# Shaping an antibody interface against ZapA

The target was cell division protein ZapA from Rikenellaceae.

Target sequence: MAEEKVKINITIAGRNYPMTIDAAKEELYRVAAKRLNEKISEYTRIPKFDAQDRVAMAAFRYSMIALATEQQTSLGDQDIQELEKIEQRIRRYVKE

Starting antibody Fv, numbered sequentially along each chain: VH: EVQLQQSGPELVQPGASVKISCKTSGYYIYVLPMHWVKQSHGKSLEWIGGIDPLFDIISYKQSFKDKATLTVDKSSSTAYMELNSLTSEDSAVYYCATDNLRYWGQGTLVTVSA VL: DILLTQSPAILSVSPGERVSFSCRASQSIDKHLHWFQQRINGSPRLLIEYATNLASGIPSRFSGSGSGTDFTLTINSVESEDIADYYCQQLYKYPLTFGSGTKLEIK

This is the structural model for those sequences.
Amino acid sequence: MAEEKVKINITIAGRNYPMTIDAAKEELYRVAAKRLNEKISEYTRIPKFDAQDRVAMAAFRYSMIALATEQQTSLGDQDIQELEKIEQRIRRYVKE
Amino acid sequence: EVQLQQSGPELVQPGASVKISCKTSGYYIYVLPMHWVKQSHGKSLEWIGGIDPLFDIISYKQSFKDKATLTVDKSSSTAYMELNSLTSEDSAVYYCATDNLRYWGQGTLVTVSA
Amino acid sequence: DILLTQSPAILSVSPGERVSFSCRASQSIDKHLHWFQQRINGSPRLLIEYATNLASGIPSRFSGSGSGTDFTLTINSVESEDIADYYCQQLYKYPLTFGSGTKLEIK
Repeated sequence: MAEEKVKINITIAGRNYPMTIDAAKEELYRVAAKRLNEKISEYTRIPKFDAQDRVAMAAFRYSMIALATEQQTSLGDQDIQELEKIEQRIRRYVKE
Repeated sequence: EVQLQQSGPELVQPGASVKISCKTSGYYIYVLPMHWVKQSHGKSLEWIGGIDPLFDIISYKQSFKDKATLTVDKSSSTAYMELNSLTSEDSAVYYCATDNLRYWGQGTLVTVSA
Repeated sequence: DILLTQSPAILSVSPGERVSFSCRASQSIDKHLHWFQQRINGSPRLLIEYATNLASGIPSRFSGSGSGTDFTLTINSVESEDIADYYCQQLYKYPLTFGSGTKLEIK
């Protein structure tokens, strides 16, 4: 059975972006656009920001969130490596 | 997971100042704005202001503009609110909250004794 | 400032009943409205974000509806743990504002 494609129209900051996607992922695309538009709209509370500023600030905030998430994942891997090094040192001391 | 831990209860005299801390974990403190909310006993919630350290934006409700001062110390991952010139009307529970008020601290009781 | 009017001030219902909380905004706020639960001695807890979206970890018996000026929070089958104060809050513009709350009582 072949994956079905669907043409959808995603609206971001009042502009339409047509795209062809896997039909099974349509909800994911629509939720992502909804959340982005909600984040952009948060900056309407800041009068000095124009429309371009609001998009740029939302994009930068999502970029920072993504980096923070990646840092947590990388730190977890580094923590495992550090625990293995500590275990090796303890094993050496026990054998003395 | 995002966690906010506030400093303990304060008993202070009229005219004094108090500085409430809100220590964050589970995210980088610059990533999300921090909001502060007042709740007097038996009353509704009242927004005091918010600080967005990513863009250096601080916003106050007008009635708190001369009462509260919001700061963030990124080296300690801690947000602060200082309340000055305390009166009995400032006795309340004060909350910190982040991510459009999705995550809340446990609250800090401030009691201004007569 | 955007005024949020909650009604009624107190709701008294039996376990298992369906209950609805009303919030009216003094101007259109689109869907920029959150609903919070606050149990005695507790911090506010987000239930519904952006009028209709169930927050993470919130039971499906809670739902939200509305747009513009009239908003509703619904519990389709009230449980004893739902005894709390319920607040609406707008995030359309500064200053952020809360409704006065509705207290839910059992019996």

All structures and changes in binding described here were predicted, not measured.

## The rim of the interface

The first round, VH Y30A + VL Y92K, increased predicted affinity over the starting design. VH Y30 in CDR-H1 had only grazed ZapA's R61, and VL Y92 in CDR-L3 was similarly marginal beside the target's T44 and R45. Their replacements were just as peripheral, so the contacts did not explain the gain. This became the running best.

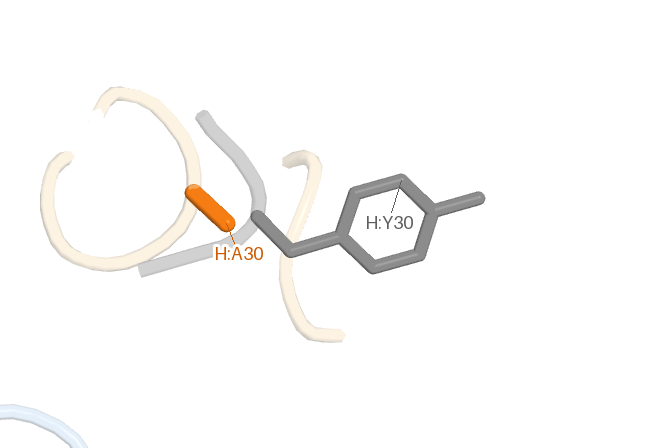
VH Y30A, with the old side chain gray and the new one orange; target residues, blue in these close-ups, are too distant to appear here. These views use one predicted model apiece and draw its polar contacts as dashes; the text follows the consensus of the predictions, so the two can differ.

Predicted affinity increased again with VL H32D + VL A55G, and both were kept. VL position 32 lost its faint contact with ZapA's S41, while position 55 had no steady contact before or after. Elsewhere, VH N100 and VL Y50 gained hydrogen bonds to the target's E38. That indirect benefit may have outweighed the new proximity of VH D99 to the same negative charge.

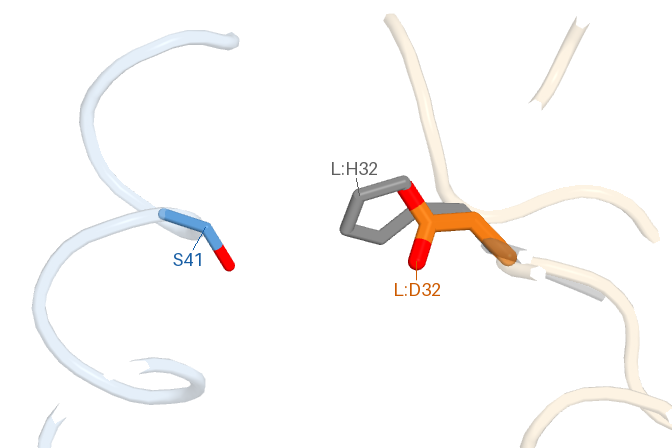
VL H32D beside ZapA's S41.

## The VL tyrosines and CDR-H2

VL Y50S + VL Y94L decreased predicted affinity sharply. In the running best, VL Y50 in CDR-L2 lay against ZapA's E38 and hydrogen-bonded to it, while VL Y94 in CDR-L3 rested on the target's R45 and I46. The variant could not be placed reliably. Removing both rings probably cost too much contact surface, though their shares could not be separated.

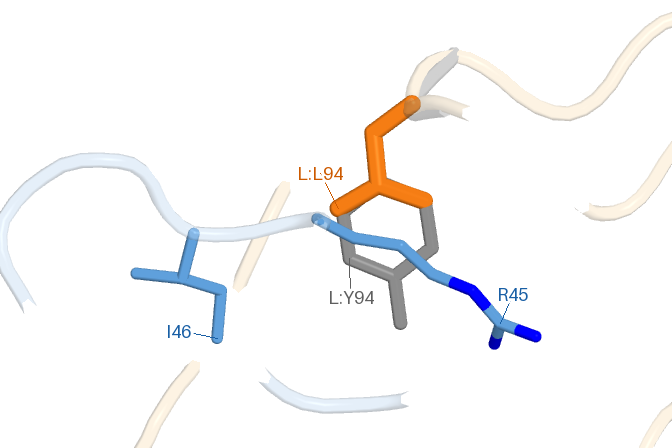
VL Y94L, overlaid on the earlier pose, with ZapA's R45 and I46.

Another large decrease in predicted affinity followed VH I57D + VL Y50W, again without a dependable model of the complex. VH I57 in CDR-H2 had nestled against ZapA's I46 and F49, a greasy patch that is an unlikely home for aspartate. At VL 50, tryptophan offered a bigger ring but no hydroxyl for the target's E38. Either could have been responsible.

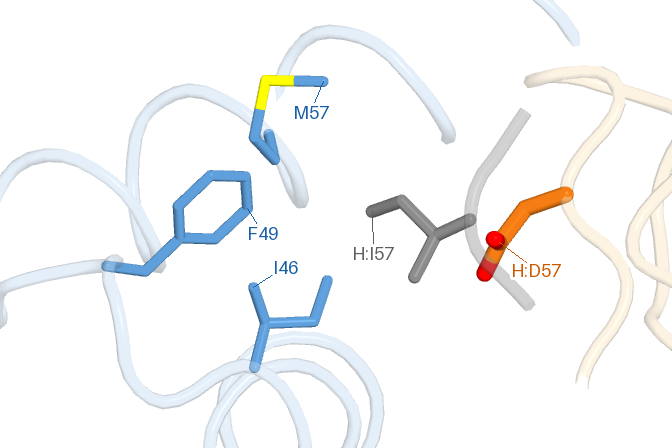
VH I57D near ZapA's I46, F49 and M57.

With VH Y28L + VH P33F + VH F55I, predicted affinity decreased. Leucine at VH 28 only brushed ZapA's A68, where tyrosine had packed, and phenylalanine at VH 33 found no steady partner. VH F55 had covered the target's Y43, M57 and F60; isoleucine kept Y43 and reached F49 but gave up the other two. Both hydrogen bonds to E38 also vanished. Thinner hydrophobic packing was a plausible part of the loss.

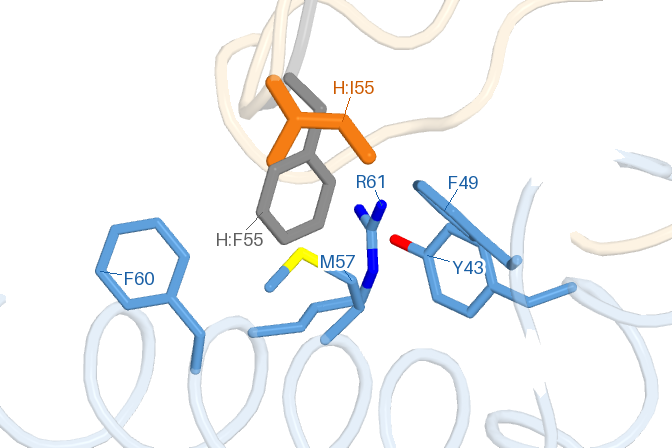
VH F55I among ZapA's Y43, F49, M57, F60 and R61.

VL Y50H + VL Y94D also decreased predicted affinity. Histidine preserved the packing and hydrogen bond with ZapA's E38, and aspartate formed a salt bridge with the target's R45. However, VL 94 no longer packed against I46, and VH N100 in CDR-H3 lost its hydrogen bonds to ZapA's E42 and R45. The new charge pair apparently could not pay for those losses.

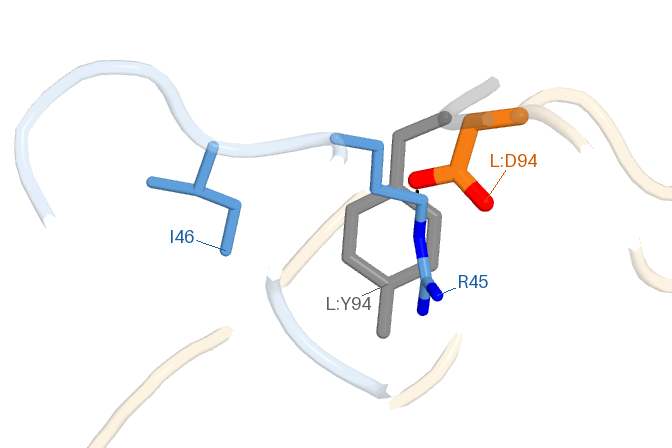
VL Y94D with ZapA's R45 and I46.

Predicted affinity decreased for VH S59N + VL Y94F. VH 59 stayed at the fringe of ZapA's I46 with either side chain. Phenylalanine at VL 94 still lay against the target's R45 but lost its packing with I46. This hinted that tyrosine's extra reach mattered, although the substitution was not tested alone.

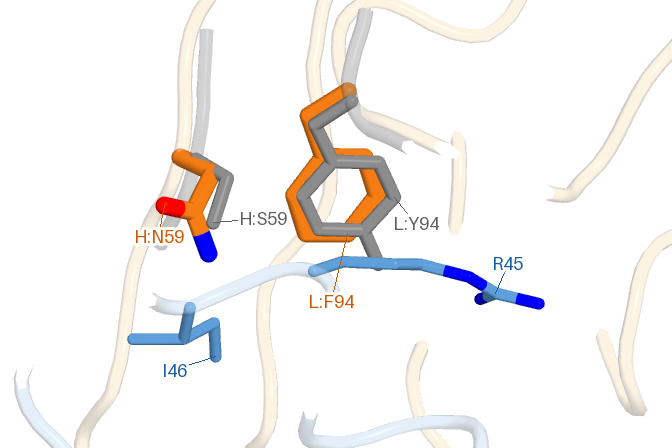
VL Y94F and VH S59N near ZapA's R45 and I46.

VH D52Y + VL Y50I brought a steep decrease in predicted affinity and left the binding mode uncertain. VH D52 in CDR-H2 had formed a salt bridge with ZapA's R61 and a hydrogen bond with its Y43. Tyrosine was bulkier and uncharged, while isoleucine at VL 50 could not hydrogen-bond to the target's E38. Two polar anchors had probably gone at once.

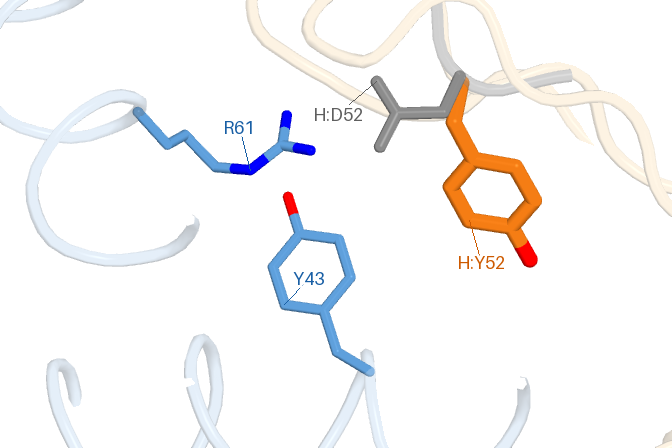
VH D52Y, overlaid on the earlier pose, with ZapA's Y43 and R61.

## CDR-H1 and the helical surface around R61

VH A30F + VH L32Y + VH P33T increased predicted affinity and became the running best. Where alanine had hardly reached the target, VH F30 packed against ZapA's M64, I65 and A68, and its backbone hydrogen-bonded to R61. VH Y32 settled against the target's K39, which leucine had only skimmed, while VH T33 made no steady contact. VH Y28 also gained a hydrogen bond to the backbone of ZapA's A68.

The added packing likely outweighed the losses, which included the salt bridge between VH D99 and the target's K39. The original tyrosine at VH 30 had not packed this way, so an aromatic ring alone seemed insufficient; the neighboring substitutions may have helped position it.

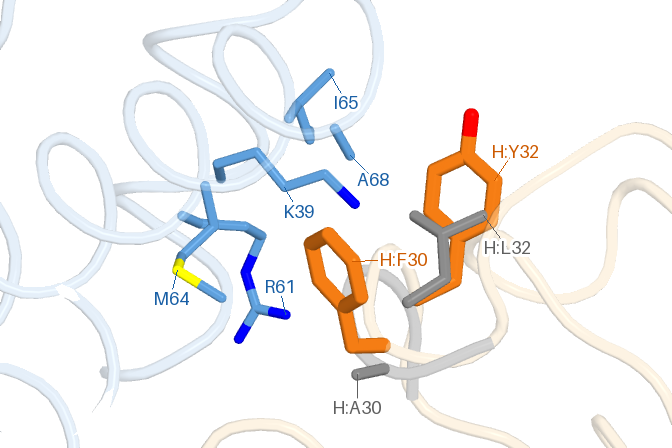
VH A30F and VH L32Y, with the old binder overlaid on the new pose, beside ZapA's K39, R61, M64, I65 and A68.

For VH Y28E + VH L54F, predicted affinity decreased. Glutamate at VH 28 lost both the packing and the backbone hydrogen bond with ZapA's A68. Phenylalanine at VH 54 met the same target residues as leucine had: F60, R61 and M64. Nearby, VH F30 slipped off M64 and VH Y32 off K39. Together with the earlier leucine variant, this suggested that VH 28 benefited from tyrosine's ring and hydrogen bonding.

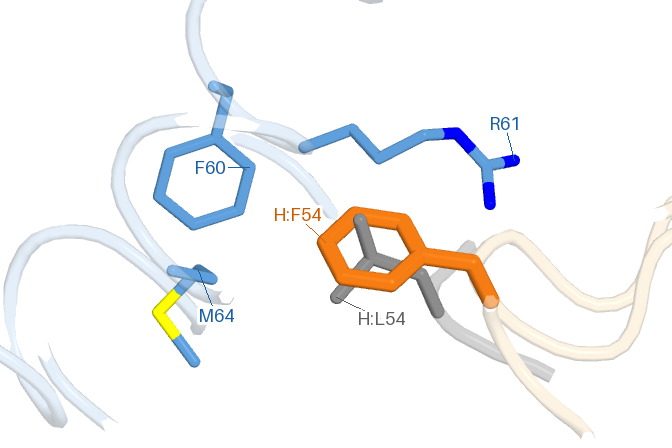
VH L54F against ZapA's F60, R61 and M64.

An increase in predicted affinity came with VH V31A + VL K93E, which were carried forward. Alanine retained valine's backbone hydrogen bond to ZapA's R61 and its packing with I65. VL 93 remained at the edge of the target's R45, though the charge reversal may have suited that arginine. Elsewhere, VH Y28 gained a hydrogen bond to the backbone of ZapA's T69, VH I57 recovered its packing with I46, and VH D99 regained its salt bridge to K39. The loops may simply have seated better.

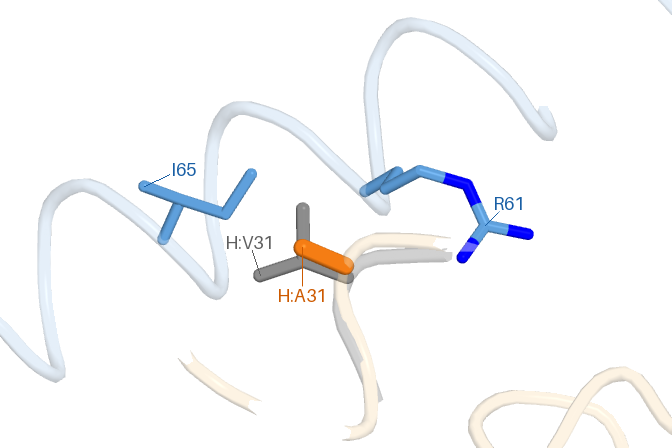
VH V31A beside ZapA's R61 and I65.

## CDR-H2 and CDR-L3 at the two arginines

VH D52T + VH F55Y caused a large decrease in predicted affinity, and no convincing complex emerged. Threonine could not replace the salt bridge to ZapA's R61. Tyrosine added a hydroxyl to a ring that had sat among the target's Y43, M57 and F60, where there may have been little room for a polar group.

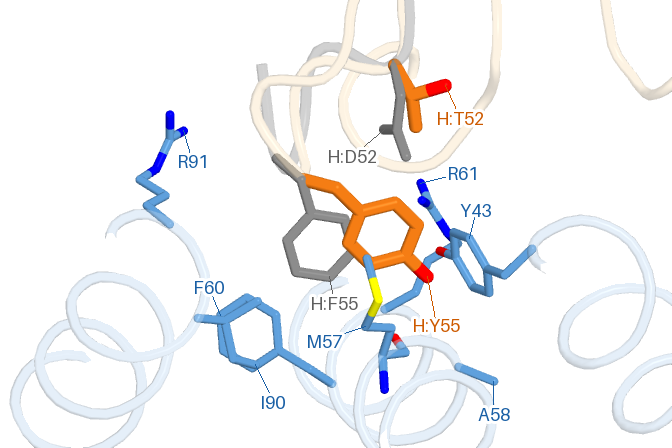
VH F55Y and VH D52T, overlaid on the earlier pose, with ZapA residues including Y43, M57, F60 and R61.

Predicted affinity decreased with VL L91F + VL Y94D. The backbone hydrogen bond from VL 91 to ZapA's R45 disappeared, leaving only a glancing contact. Aspartate at VL 94 again paired with R45 while losing I46, and VH A31 lost its backbone bond to the target's R61. As before, a salt bridge here did not appear to compensate for a disturbed interface.

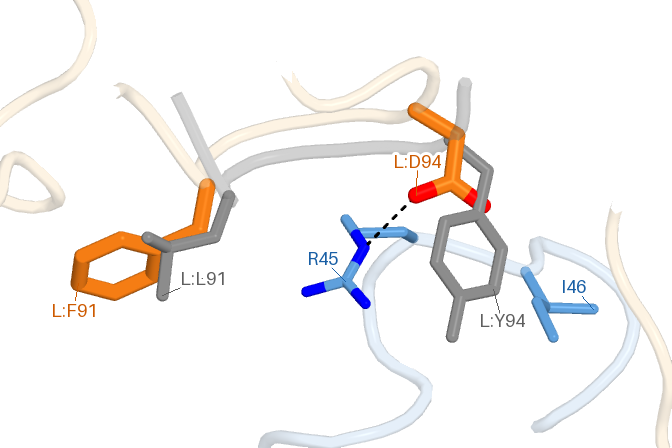
VL Y94D and VL L91F near ZapA's R45 and I46.

VH D52N + VL K92G decreased predicted affinity greatly, with no trustworthy placement on the target. VL K92 had been only lightly in touch with ZapA's T44 and R45, though glycine could have loosened its loop. Asparagine kept roughly the shape of VH D52 but removed the charge facing the target's R61. All three replacements at VH 52 had now accompanied large losses, pointing to the salt bridge even though each had a partner substitution.

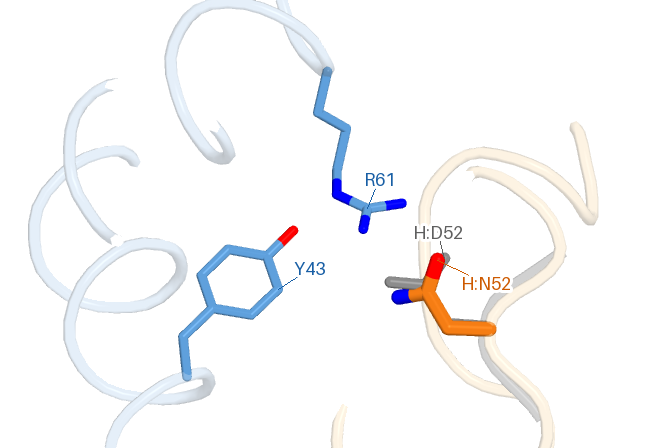
VH D52N, overlaid on the earlier pose, with ZapA's Y43 and R61.

VL Y94F + VL L96M gave a decrease in predicted affinity. Methionine, like leucine, stayed at the margin of ZapA's R45. Phenylalanine once more kept R45 but lost I46, and VH N100 lost its hydrogen bonds to the target's E38 and E42. The repeated pattern suggested that tyrosine was better at spanning both R45 and I46.

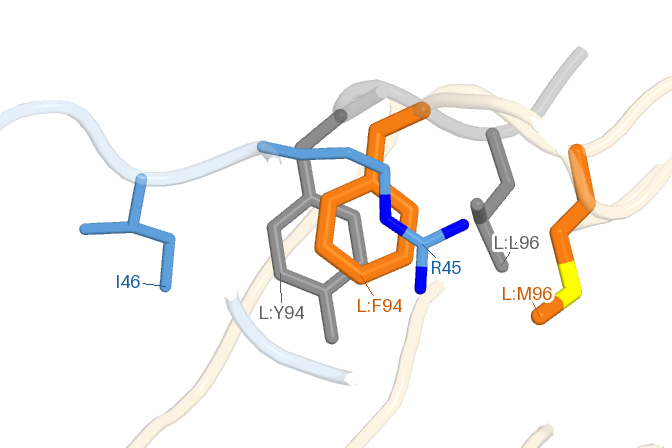
VL Y94F and VL L96M near ZapA's R45 and I46.

## The interface as a whole

The best design came from round 11. Relative to the start, it carried VH Y30F + V31A + L32Y + P33T and VL H32D + A55G + Y92K + K93E. Its predicted affinity had increased greatly, although confidence in the modelled interface was only moderate.

Final sequence: VH: EVQLQQSGPELVQPGASVKISCKTSGYYIFAYTMHWVKQSHGKSLEWIGGIDPLFDIISYKQSFKDKATLTVDKSSSTAYMELNSLTSEDSAVYYCATDNLRYWGQGTLVTVSA VL: DILLTQSPAILSVSPGERVSFSCRASQSIDKDLHWFQQRINGSPRLLIEYATNLGSGIPSRFSGSGSGTDFTLTINSVESEDIADYYCQQLKEYPLTFGSGTKLEIK

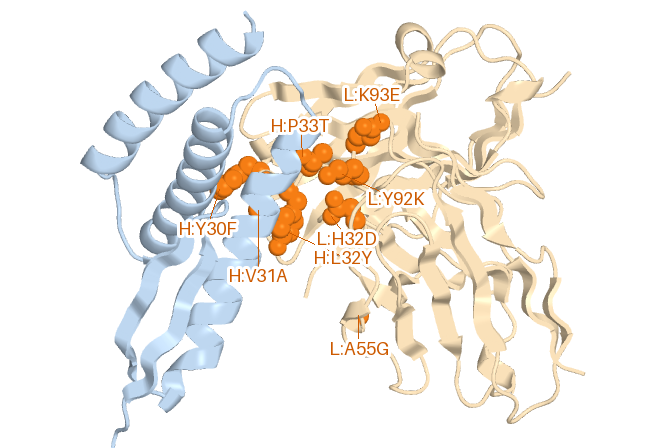
The final complex, with ZapA pale blue, the antibody pale orange and side chains that differ from the start as orange spheres.

Substitutions always came in groups, so preferences at single positions remained inferences. The predictions favored a negative charge at VH 52 facing ZapA's R61, surrounded by hydrophobic side chains: VH L54, F55 and I57 over the target's Y43, I46, F49, M57, F60 and M64. Along ZapA's M64 to T69, they favored aromatic VH Y28 and F30, with a small VH A31 keeping its backbone bond to R61 and VH Y32 resting on K39.

On the charged side, the models favored VH N100 hydrogen-bonding to ZapA's E38, E42 and R45, tyrosines at VL 50 and 94, and VL L91 with its backbone bonded to R45. They argued against neutralizing VH 52, putting acids at VH 28 or 57, and trading the packing of VL Y94 for a salt bridge.